The target is a UBN2_3 domain-containing protein from Pentapetalae.

Target sequence: MTNIKNWKFITLDIFGKNYLSWILDVKLHLSAKKLRHTIEEENIASNEERVTALIFLRHHIDDGLKYEYRTVENPLELWQNLNDRFEHLKVVVLPKALNDWSQLRLK

Starting minibinder: SRREELLVIRFVALLFRLAELVEESDRPEEILDFYYDMKDRFEEALNSENAVEELEEIVEEIEEMIEELEQ

This is the structural model for those sequences.
């Protein structure tokens, strides 16, 4: 696989300002790599698949978050910790989705 | 505007649906290209003088892609 595309994969903001967009990027990319199951409960992912997904997730989160969760070695656990951290944003999906895209316009 | 807000909500919902459909695709890179093209166009449309018309076109294109993928 060559990365000939210049995809703008966003980095998860430390305060979660782009959380929903980041979730979409992660889900689409992991699904495209056939790695979606690594962030699903009760998965049977191989060690190689887990390491690949973990490296992918860590590469696309703020350095502060990367440091805070530096001892987490399971991509599902990392995914769950990040979702728990920003879960209040998911409960208000409609207003939050609007806010996330508004923040993108302002930068 | 209220219409723009509804289109943003629709856009996000459609992208979550697209994320589910890419899992079953045998051409995931084409879907990723489409996804980023739509995101770029949507961001540009939000700053356009014709935002509502442009956003409606983008949402329609995503709906058509999803229909094709669901077949």
């Amino acid at each position: 696989m060559t990365n000939i595309k210049n995809w703008k994969f966003i980095t998860l903001d430390i305060f979660g300002k782009n959380y929903l967009s980041w979730i979409l990027d992660v889900k689409l990319h992991l699904s495209a790599k056939k790695l979606r199951h690594t962030i699903e409960e009760e998965n049977i992912a191989s060690n190689e698949e887990r390491v690949t997904a973990l490296i992918f997730l860590r590469h696309h989160i703020d350095d502060g978050l990367k440091y805070e969760y530096r001892t987490v070695e399971n991509p599902l656990e990392l995914w769950q910790n990040l979702n728990d951290r920003f879960e209040h944003l998911k409960v208000v999906v409609l207003p939050k989705a609007l806010n996330d895209w508004s923040q993108l316009r302002l930068k | 505007s209220r219409r723009e807000e509804l289109l943003v909500i629709r856009f996000v919902a459609l992208l979550f649906r697209l994320a589910e459909l890419v899992e079953e695709s045998d051409r995931p890179e084409e879907i990723l290209d489409f996804y980023y093209d739509m995101k770029d166009r949507f961001e540009e449309a939000l700053n356009s003088e014709n935002a509502v018309e442009e956003l409606e076109e983008i949402v329609e294109e995503i709906e058509e892609m999803i229909e094709e993928l669901e077949q």

Every structure and outcome here is computed, so statements about binding reflect predicted interface quality and have not been tested by experiment.

## Variant 1: F16→I

F16, on helix 1 of the binder, rests against the target's I23 and L24. With isoleucine there, the variant is predicted to bind worse than the starting design, which remains the baseline. The model cannot place it reliably on the target. Isoleucine is also hydrophobic, but its branch next to the backbone may fit awkwardly here.

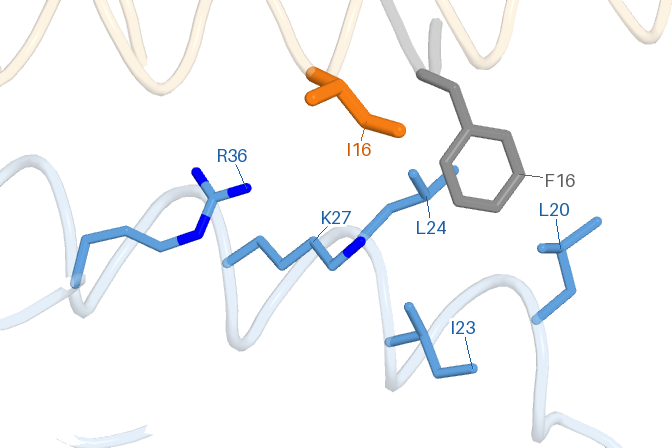
F16→I near target I23 and L24, with the old side chain in gray, the new one in orange and target residues in blue. Dashes in these pictures mark polar contacts in a single prediction; the text counts only contacts that most of the models share.

## Variant 2: A19→L

One turn further along helix 1, the binder's A19 touches target L28. Leucine is predicted to be very damaging, and no dependable complex emerges. Its forked tip may sit badly against this surface, though there are no contacts to confirm that.

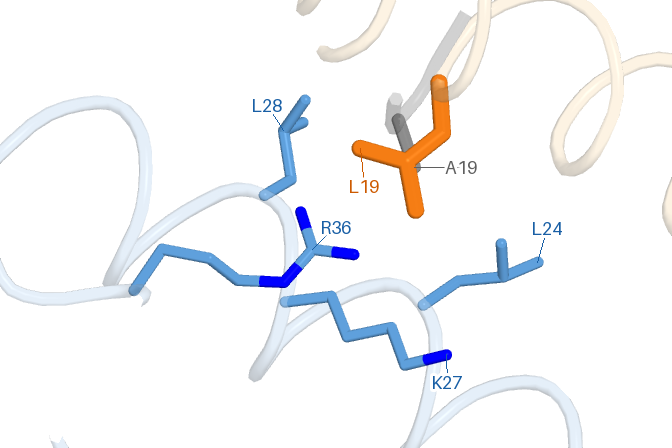
A19→L beside target L24, K27 and L28.

## Variant 3: I9→V/Y36→P

Binder I9, on helix 1, makes no lasting target contact. Y36, on helix 2, lies against target W7, D25 and H29 and hydrogen-bonds to H29. The pair ranks far worse, with an uncertain binding mode. Proline removes the ring and tends to break helices, making it the likelier cause, but the two mutations are not separated.

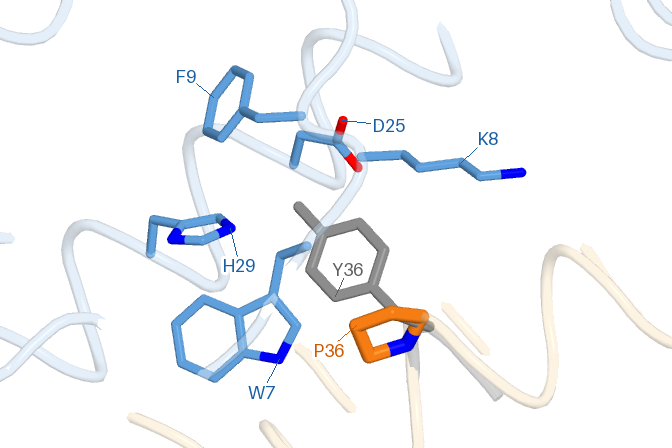
Y36→P near target W7, D25 and H29, with the variant laid onto the baseline's pose.

## Variant 4: Y36→K

This time only the binder's Y36 changes, giving up the ring that meets target W7, D25 and H29. By the model, the variant is much less likely to bind, and its placement is unresolved. Lysine suits a helix and could in principle pair with D25, but a thin, flexible chain probably cannot replace a broad aromatic face.

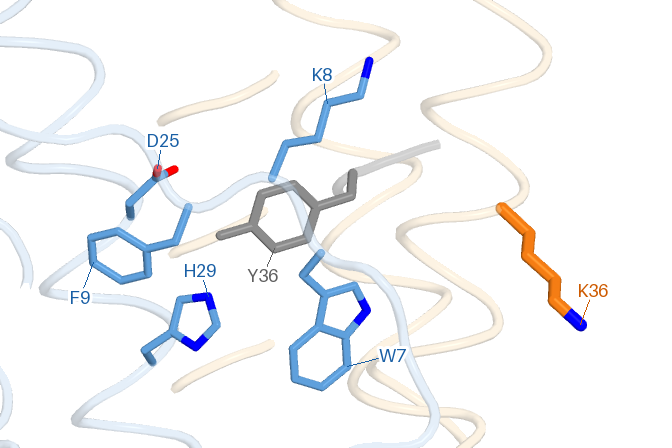
Y36→K among target W7, D25 and H29, superimposed on the baseline's pose.

## Variant 5: S25→N/Y36→F

S25, in the loop after the binder's helix 1, forms a backbone hydrogen bond with target K34. At Y36, which hydrogen-bonds to target H29, phenylalanine keeps the ring and drops the hydroxyl. The variant ranks far below the baseline and has no trustworthy pose. The hydroxyl may matter, although a disturbed loop could also explain the result.

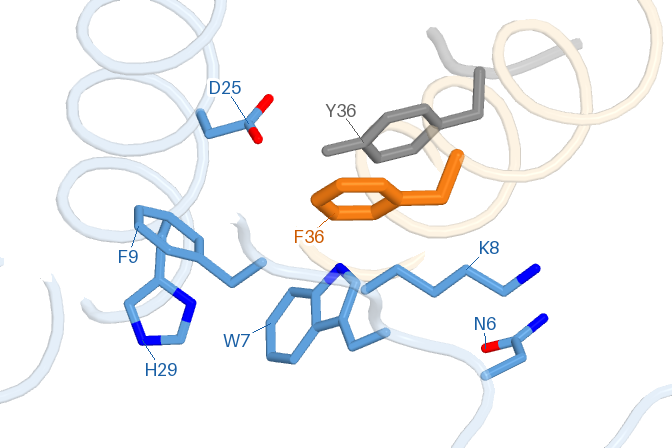
Y36→F with target W7, F9, D25 and H29.

## Variant 6: Y35→F

Y35, on the binder's helix 2, covers target L24, D25 and L28, and hydrogen-bonds to both the side chain and the backbone of D25. Phenylalanine is predicted to bind far worse, leaving the model unsure where the binder sits. Only the hydroxyl has been removed, which suggests that the hydrogen bonds to D25 help anchor the interface.

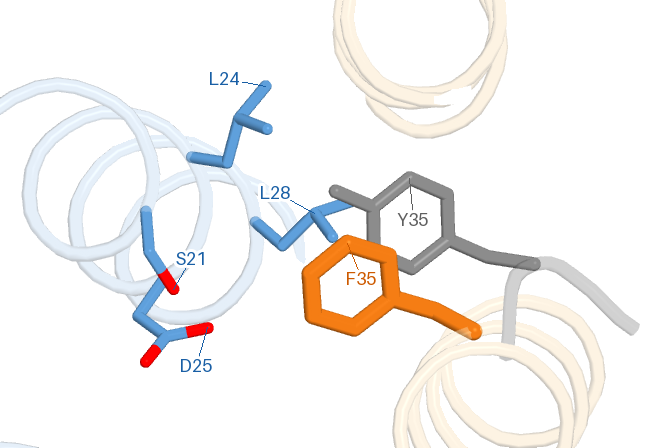
Y35→F facing target S21, L24, D25 and L28.

## Variant 7: Y36→Q

Glutamine replaces the binder tyrosine that contacts target W7 and D25 and hydrogen-bonds to H29. The variant ranks worse, though less severely than with lysine, and is not placed with confidence. A neutral amide might preserve some hydrogen bonding, but it offers W7 no ring to lean on.

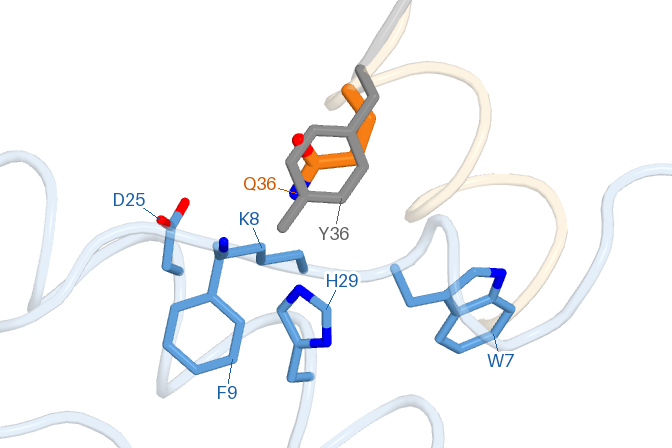
Y36→Q next to target W7, D25 and H29.

## Variant 8: V8→A/Y36→K

V8, early in the binder's helix 1, touches target L98, while Y36 meets W7, D25 and H29. Together these mutations are predicted to be highly damaging, with no settled binding mode. Y36→K already had a large effect alone, so little can be learned about shortening V8.

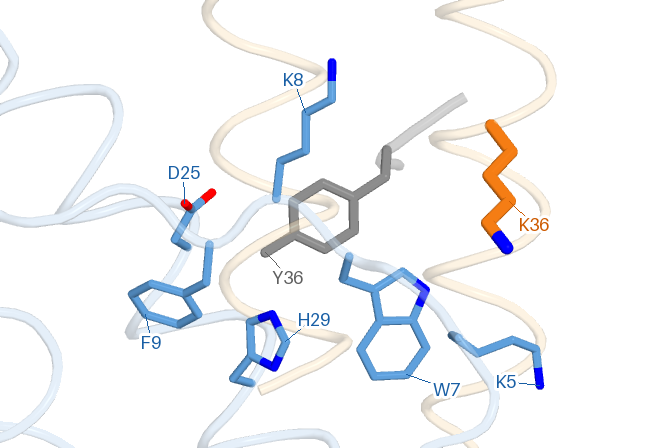
Y36→K near target K5, W7, D25 and H29, overlaid on the baseline's pose.

## Variant 9: F11→L

The binder's F11, on helix 1, has no consistent contact with the target. Leucine makes the design much less likely to bind, by the model, and the pose is uncertain. Target contacts do not explain this; the ring may instead support the binder's own fold.

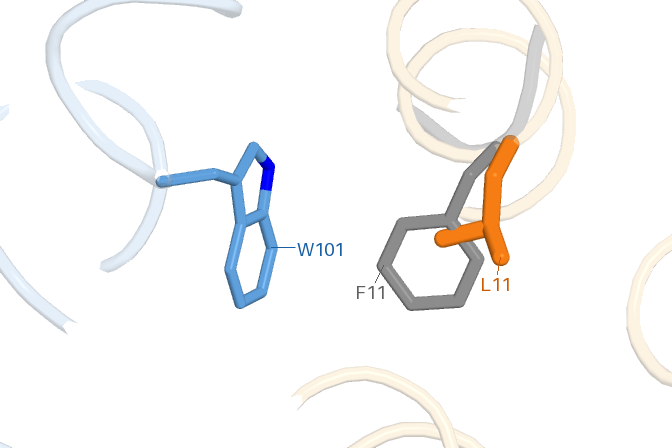
F11→L and target W101, with the variant laid onto the baseline's pose.

## Variant 10: V8→A/K39→V

Binder V8 contacts target L98. K39, on helix 2, hydrogen-bonds to target S21 and forms a salt bridge with D25. This combination ranks far worse and yields no reliable complex. Valine can make neither of lysine's polar interactions, a plausible cause, but the smaller side chain at position 8 may contribute.

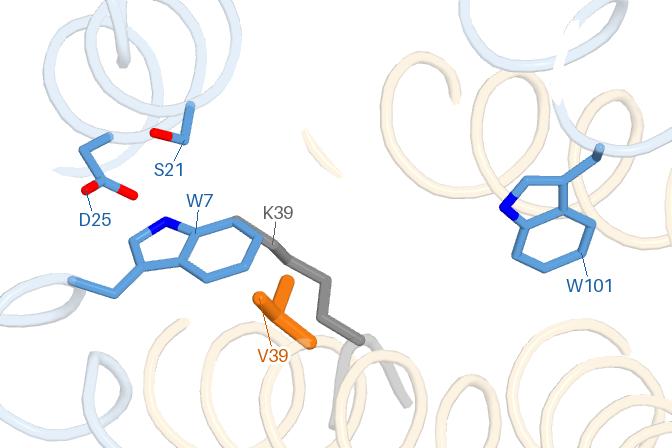
K39→V near target W7, S21 and D25.

## Variant 11: V22→A/N47→Q

V22, near the end of the binder's helix 1, sits against target L28, whereas N47 on helix 2 makes no steady target contact. The variant is predicted to bind much worse, and the model finds no convincing placement. Less hydrophobic cover over L28 is a reasonable explanation, though neither mutation is tested alone.

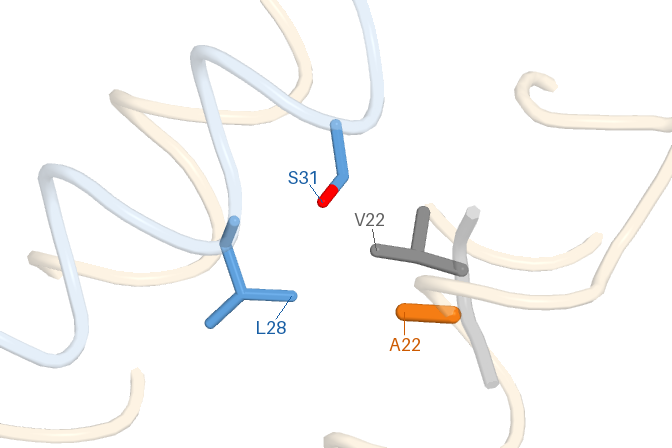
V22→A beside target L28 and S31, superimposed on the baseline's pose.

## Variant 12: A19→G/D40→N

The binder's A19 offers its methyl group to target L28, and D40 on helix 2 has no regular partner on the target. The pair ranks worse, without a dependable pose. Glycine removes that methyl and loosens helices, while asparagine removes a negative charge. Either could be responsible.

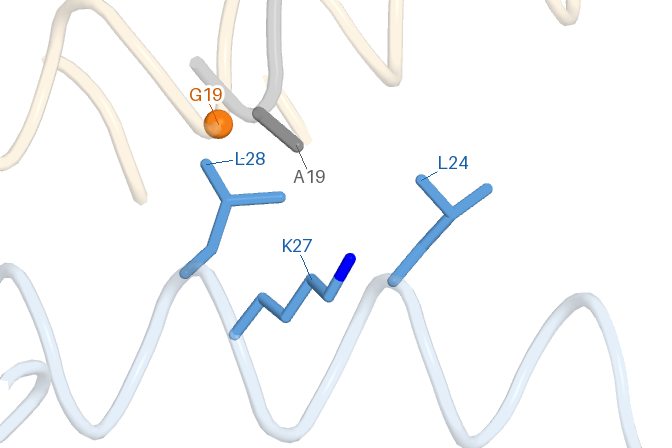
A19→G opposite target L24, K27 and L28.

## Variant 13: V8→W/E23→T

On the binder's helix 1, V8 touches target L98, and E23 lies near the like-charged target E40. The mutations are predicted to be strongly damaging, and the binding mode is unclear. Any relief of charge repulsion seems to be outweighed, perhaps by tryptophan's bulk or by threonine's poor fit in a helix.

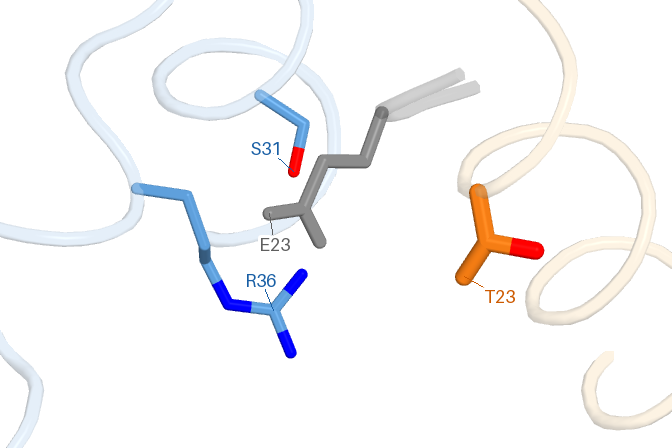
E23→T near target S31 and R36, overlaid on the baseline's pose.

## Variant 14: L46→A

L46, on the binder's helix 2, makes no persistent contact with the target. The alanine variant ranks far worse and cannot be positioned reliably. As with F11, the interface offers no explanation, and lost packing within the binder is one possibility.

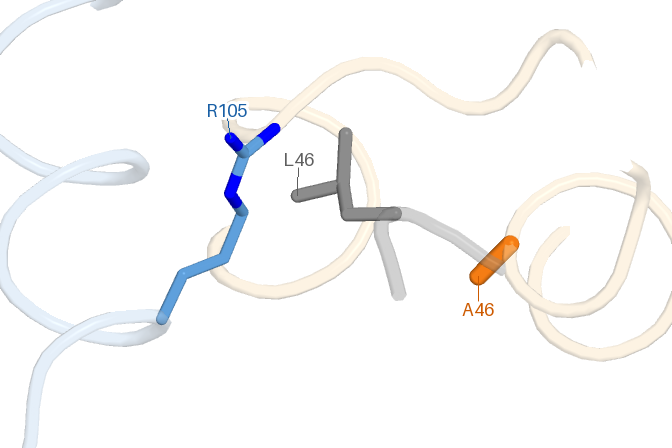
L46→A and target R105, with the variant laid onto the baseline's pose.

## Variant 15: F16→V

Valine takes the place of the binder ring that rests on target I23 and L24. Predicted binding is far worse, a larger drop than with isoleucine, and the pose is again in doubt. Both substitutes branch at the beta carbon, so that shape may be unwelcome at this position.

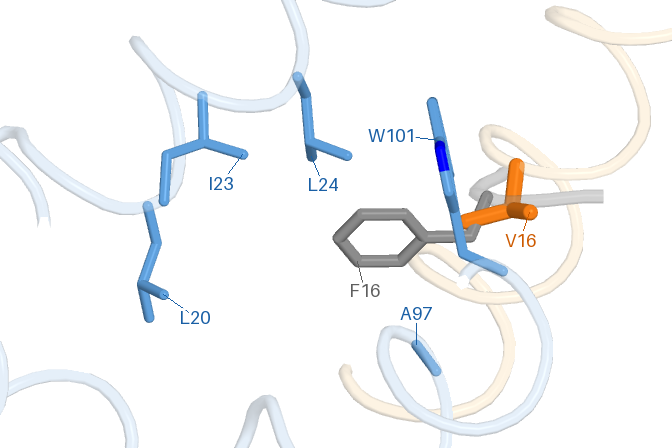
F16→V near target L20, I23 and L24.

## Variant 16: A19→I/E29→D

Binder A19 touches target L28, and E29, near the start of helix 2, lies against target W7. This variant is predicted to bind better and becomes the baseline, so both mutations carry forward.

I19 spans target L24, K27 and L28. The shorter D29 only grazes W7, and binder F16 loses its contact with target I23. The wider hydrophobic contact at position 19 is an attractive explanation, and the contrast with leucine suggests that shape matters as well as size. However, E29→D may share the credit.

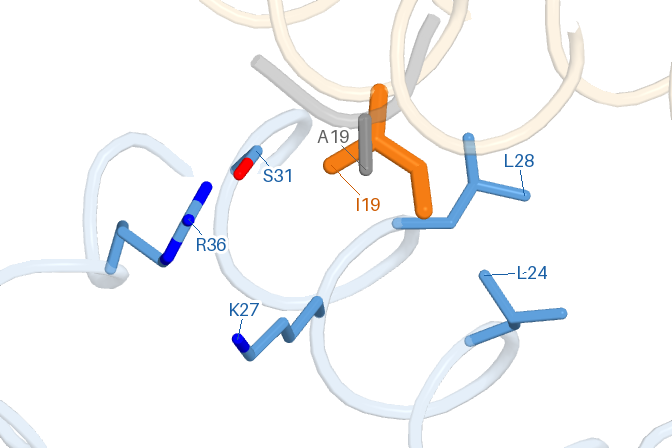
A19→I against target L24, K27 and L28.

## Variant 17: F16→D/L32→I

In the new baseline, binder F16 contacts target L20 and L24, and L32 on helix 2 contacts target W7 and L28. The variant ranks better, and both mutations join the baseline.

I32 keeps W7 and L28 and adds H29, while D16 only brushes L24. Elsewhere, binder E23 gains a contact with target S31, but binder L15 and P28 lose their packing against target L24 and A32, respectively. Isoleucine may fit its site more snugly, and aspartate may suit the nearby positive charge of target K27. Their effects cannot be separated, but in this setting position 16 does not need a ring.

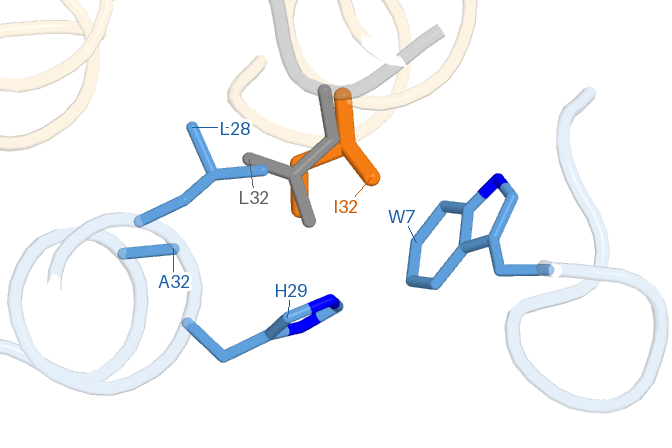
L32→I among target W7, L28, H29 and A32.

## Variant 18: L15→V

The binder's L15, on helix 1, now makes only glancing contact with target L24 and W101. Valine is predicted to be advantageous and is kept in the baseline.

The pose shifts, and V15 settles against L24. Binder I19 gives up its own contact with L24, while binder E23 gains a salt bridge with target R36. The shorter side chain probably lets helix 1 seat differently, so part of the benefit may arise away from the mutation.

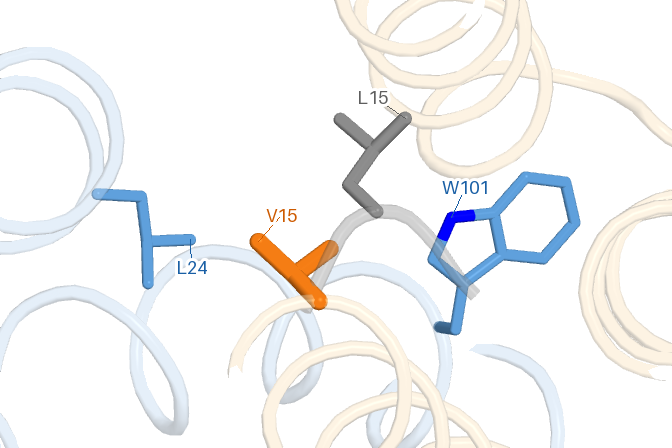
L15→V with target L24 and W101.

## Variant 19: I19→M/D33→V

Binder I19 lies against target K27 and L28 and forms a backbone hydrogen bond with S31. D33, on helix 2, makes a salt bridge with target K5 and a hydrogen bond to W7. By the model this variant is less likely to bind, and the baseline stays as it is.

M19 reaches L24, K27 and L28 but lacks the bond to S31, and V33 has no stable target contact. The pose moves, separating binder V22 from target L28, E23 from R36, and D29 from W7. Losing D33's polar interactions is a plausible cause, though the flexible methionine could also drive the shift.

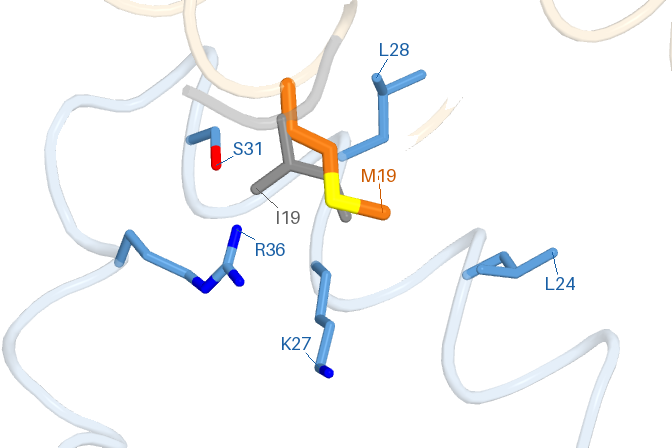
I19→M beside target L24, K27, L28 and S31.

## The best design

Variant 18 is the overall best, carrying L15→V/F16→D/A19→I/E29→D/L32→I. It ranks far better than the starting design, and its interface is predicted with confidence.

Final minibinder: SRREELLVIRFVALVDRLIELVEESDRPDEIIDFYYDMKDRFEEALNSENAVEELEEIVEEIEEMIEELEQ

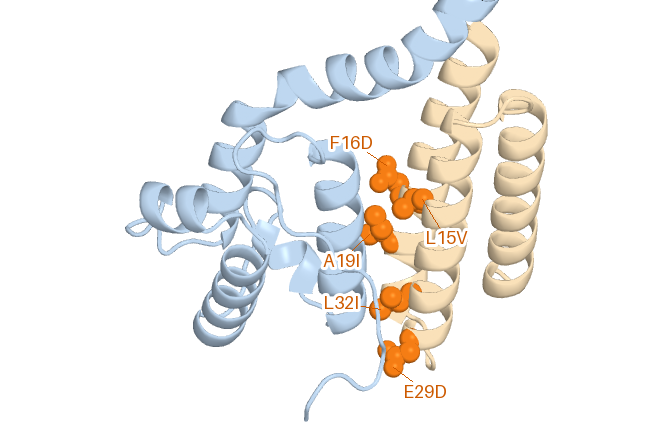
The whole final complex, with the target in pale blue, the binder in pale orange and the side chains that differ from the start as orange spheres.

## What this target wants from a binder

The predictions favor compact hydrophobic side chains over the target's L24 and L28. Binder V15 covers L24, while I19, V22 and I32 gather around L28, with I32 also reaching W7 and H29. Of these residues, only V15 has a benefit shown by a single mutation. Further along the target, L98 is met by binder E5 and V8.

On helix 2, the model favors two tyrosines. Y35 combines packing on target L24 and L28 with hydrogen bonds to D25, and its hydroxyl appears essential. Y36 spreads across target W7, K8, F9, D25 and H29 and hydrogen-bonds to H29. Every variant that replaces either tyrosine ranks worse.

Around this core, the best design pairs opposite charges. Binder D16, E23, D33 and D40 form salt bridges with target K27, R36, K5 and K8, respectively, and binder K39 pairs with target D25. These positions were changed to or from their charged residues only alongside other mutations, so their individual value is less certain.

The predictions argue against removing the tyrosine rings or the Y35 hydroxyl, against isoleucine or valine at binder position 16, and against leucine at 19. More tentatively, they disfavor trading D33 or K39 for valine. They also favor keeping the large hydrophobic residues F11 and L46, which matter to the model even without steady contact with the target.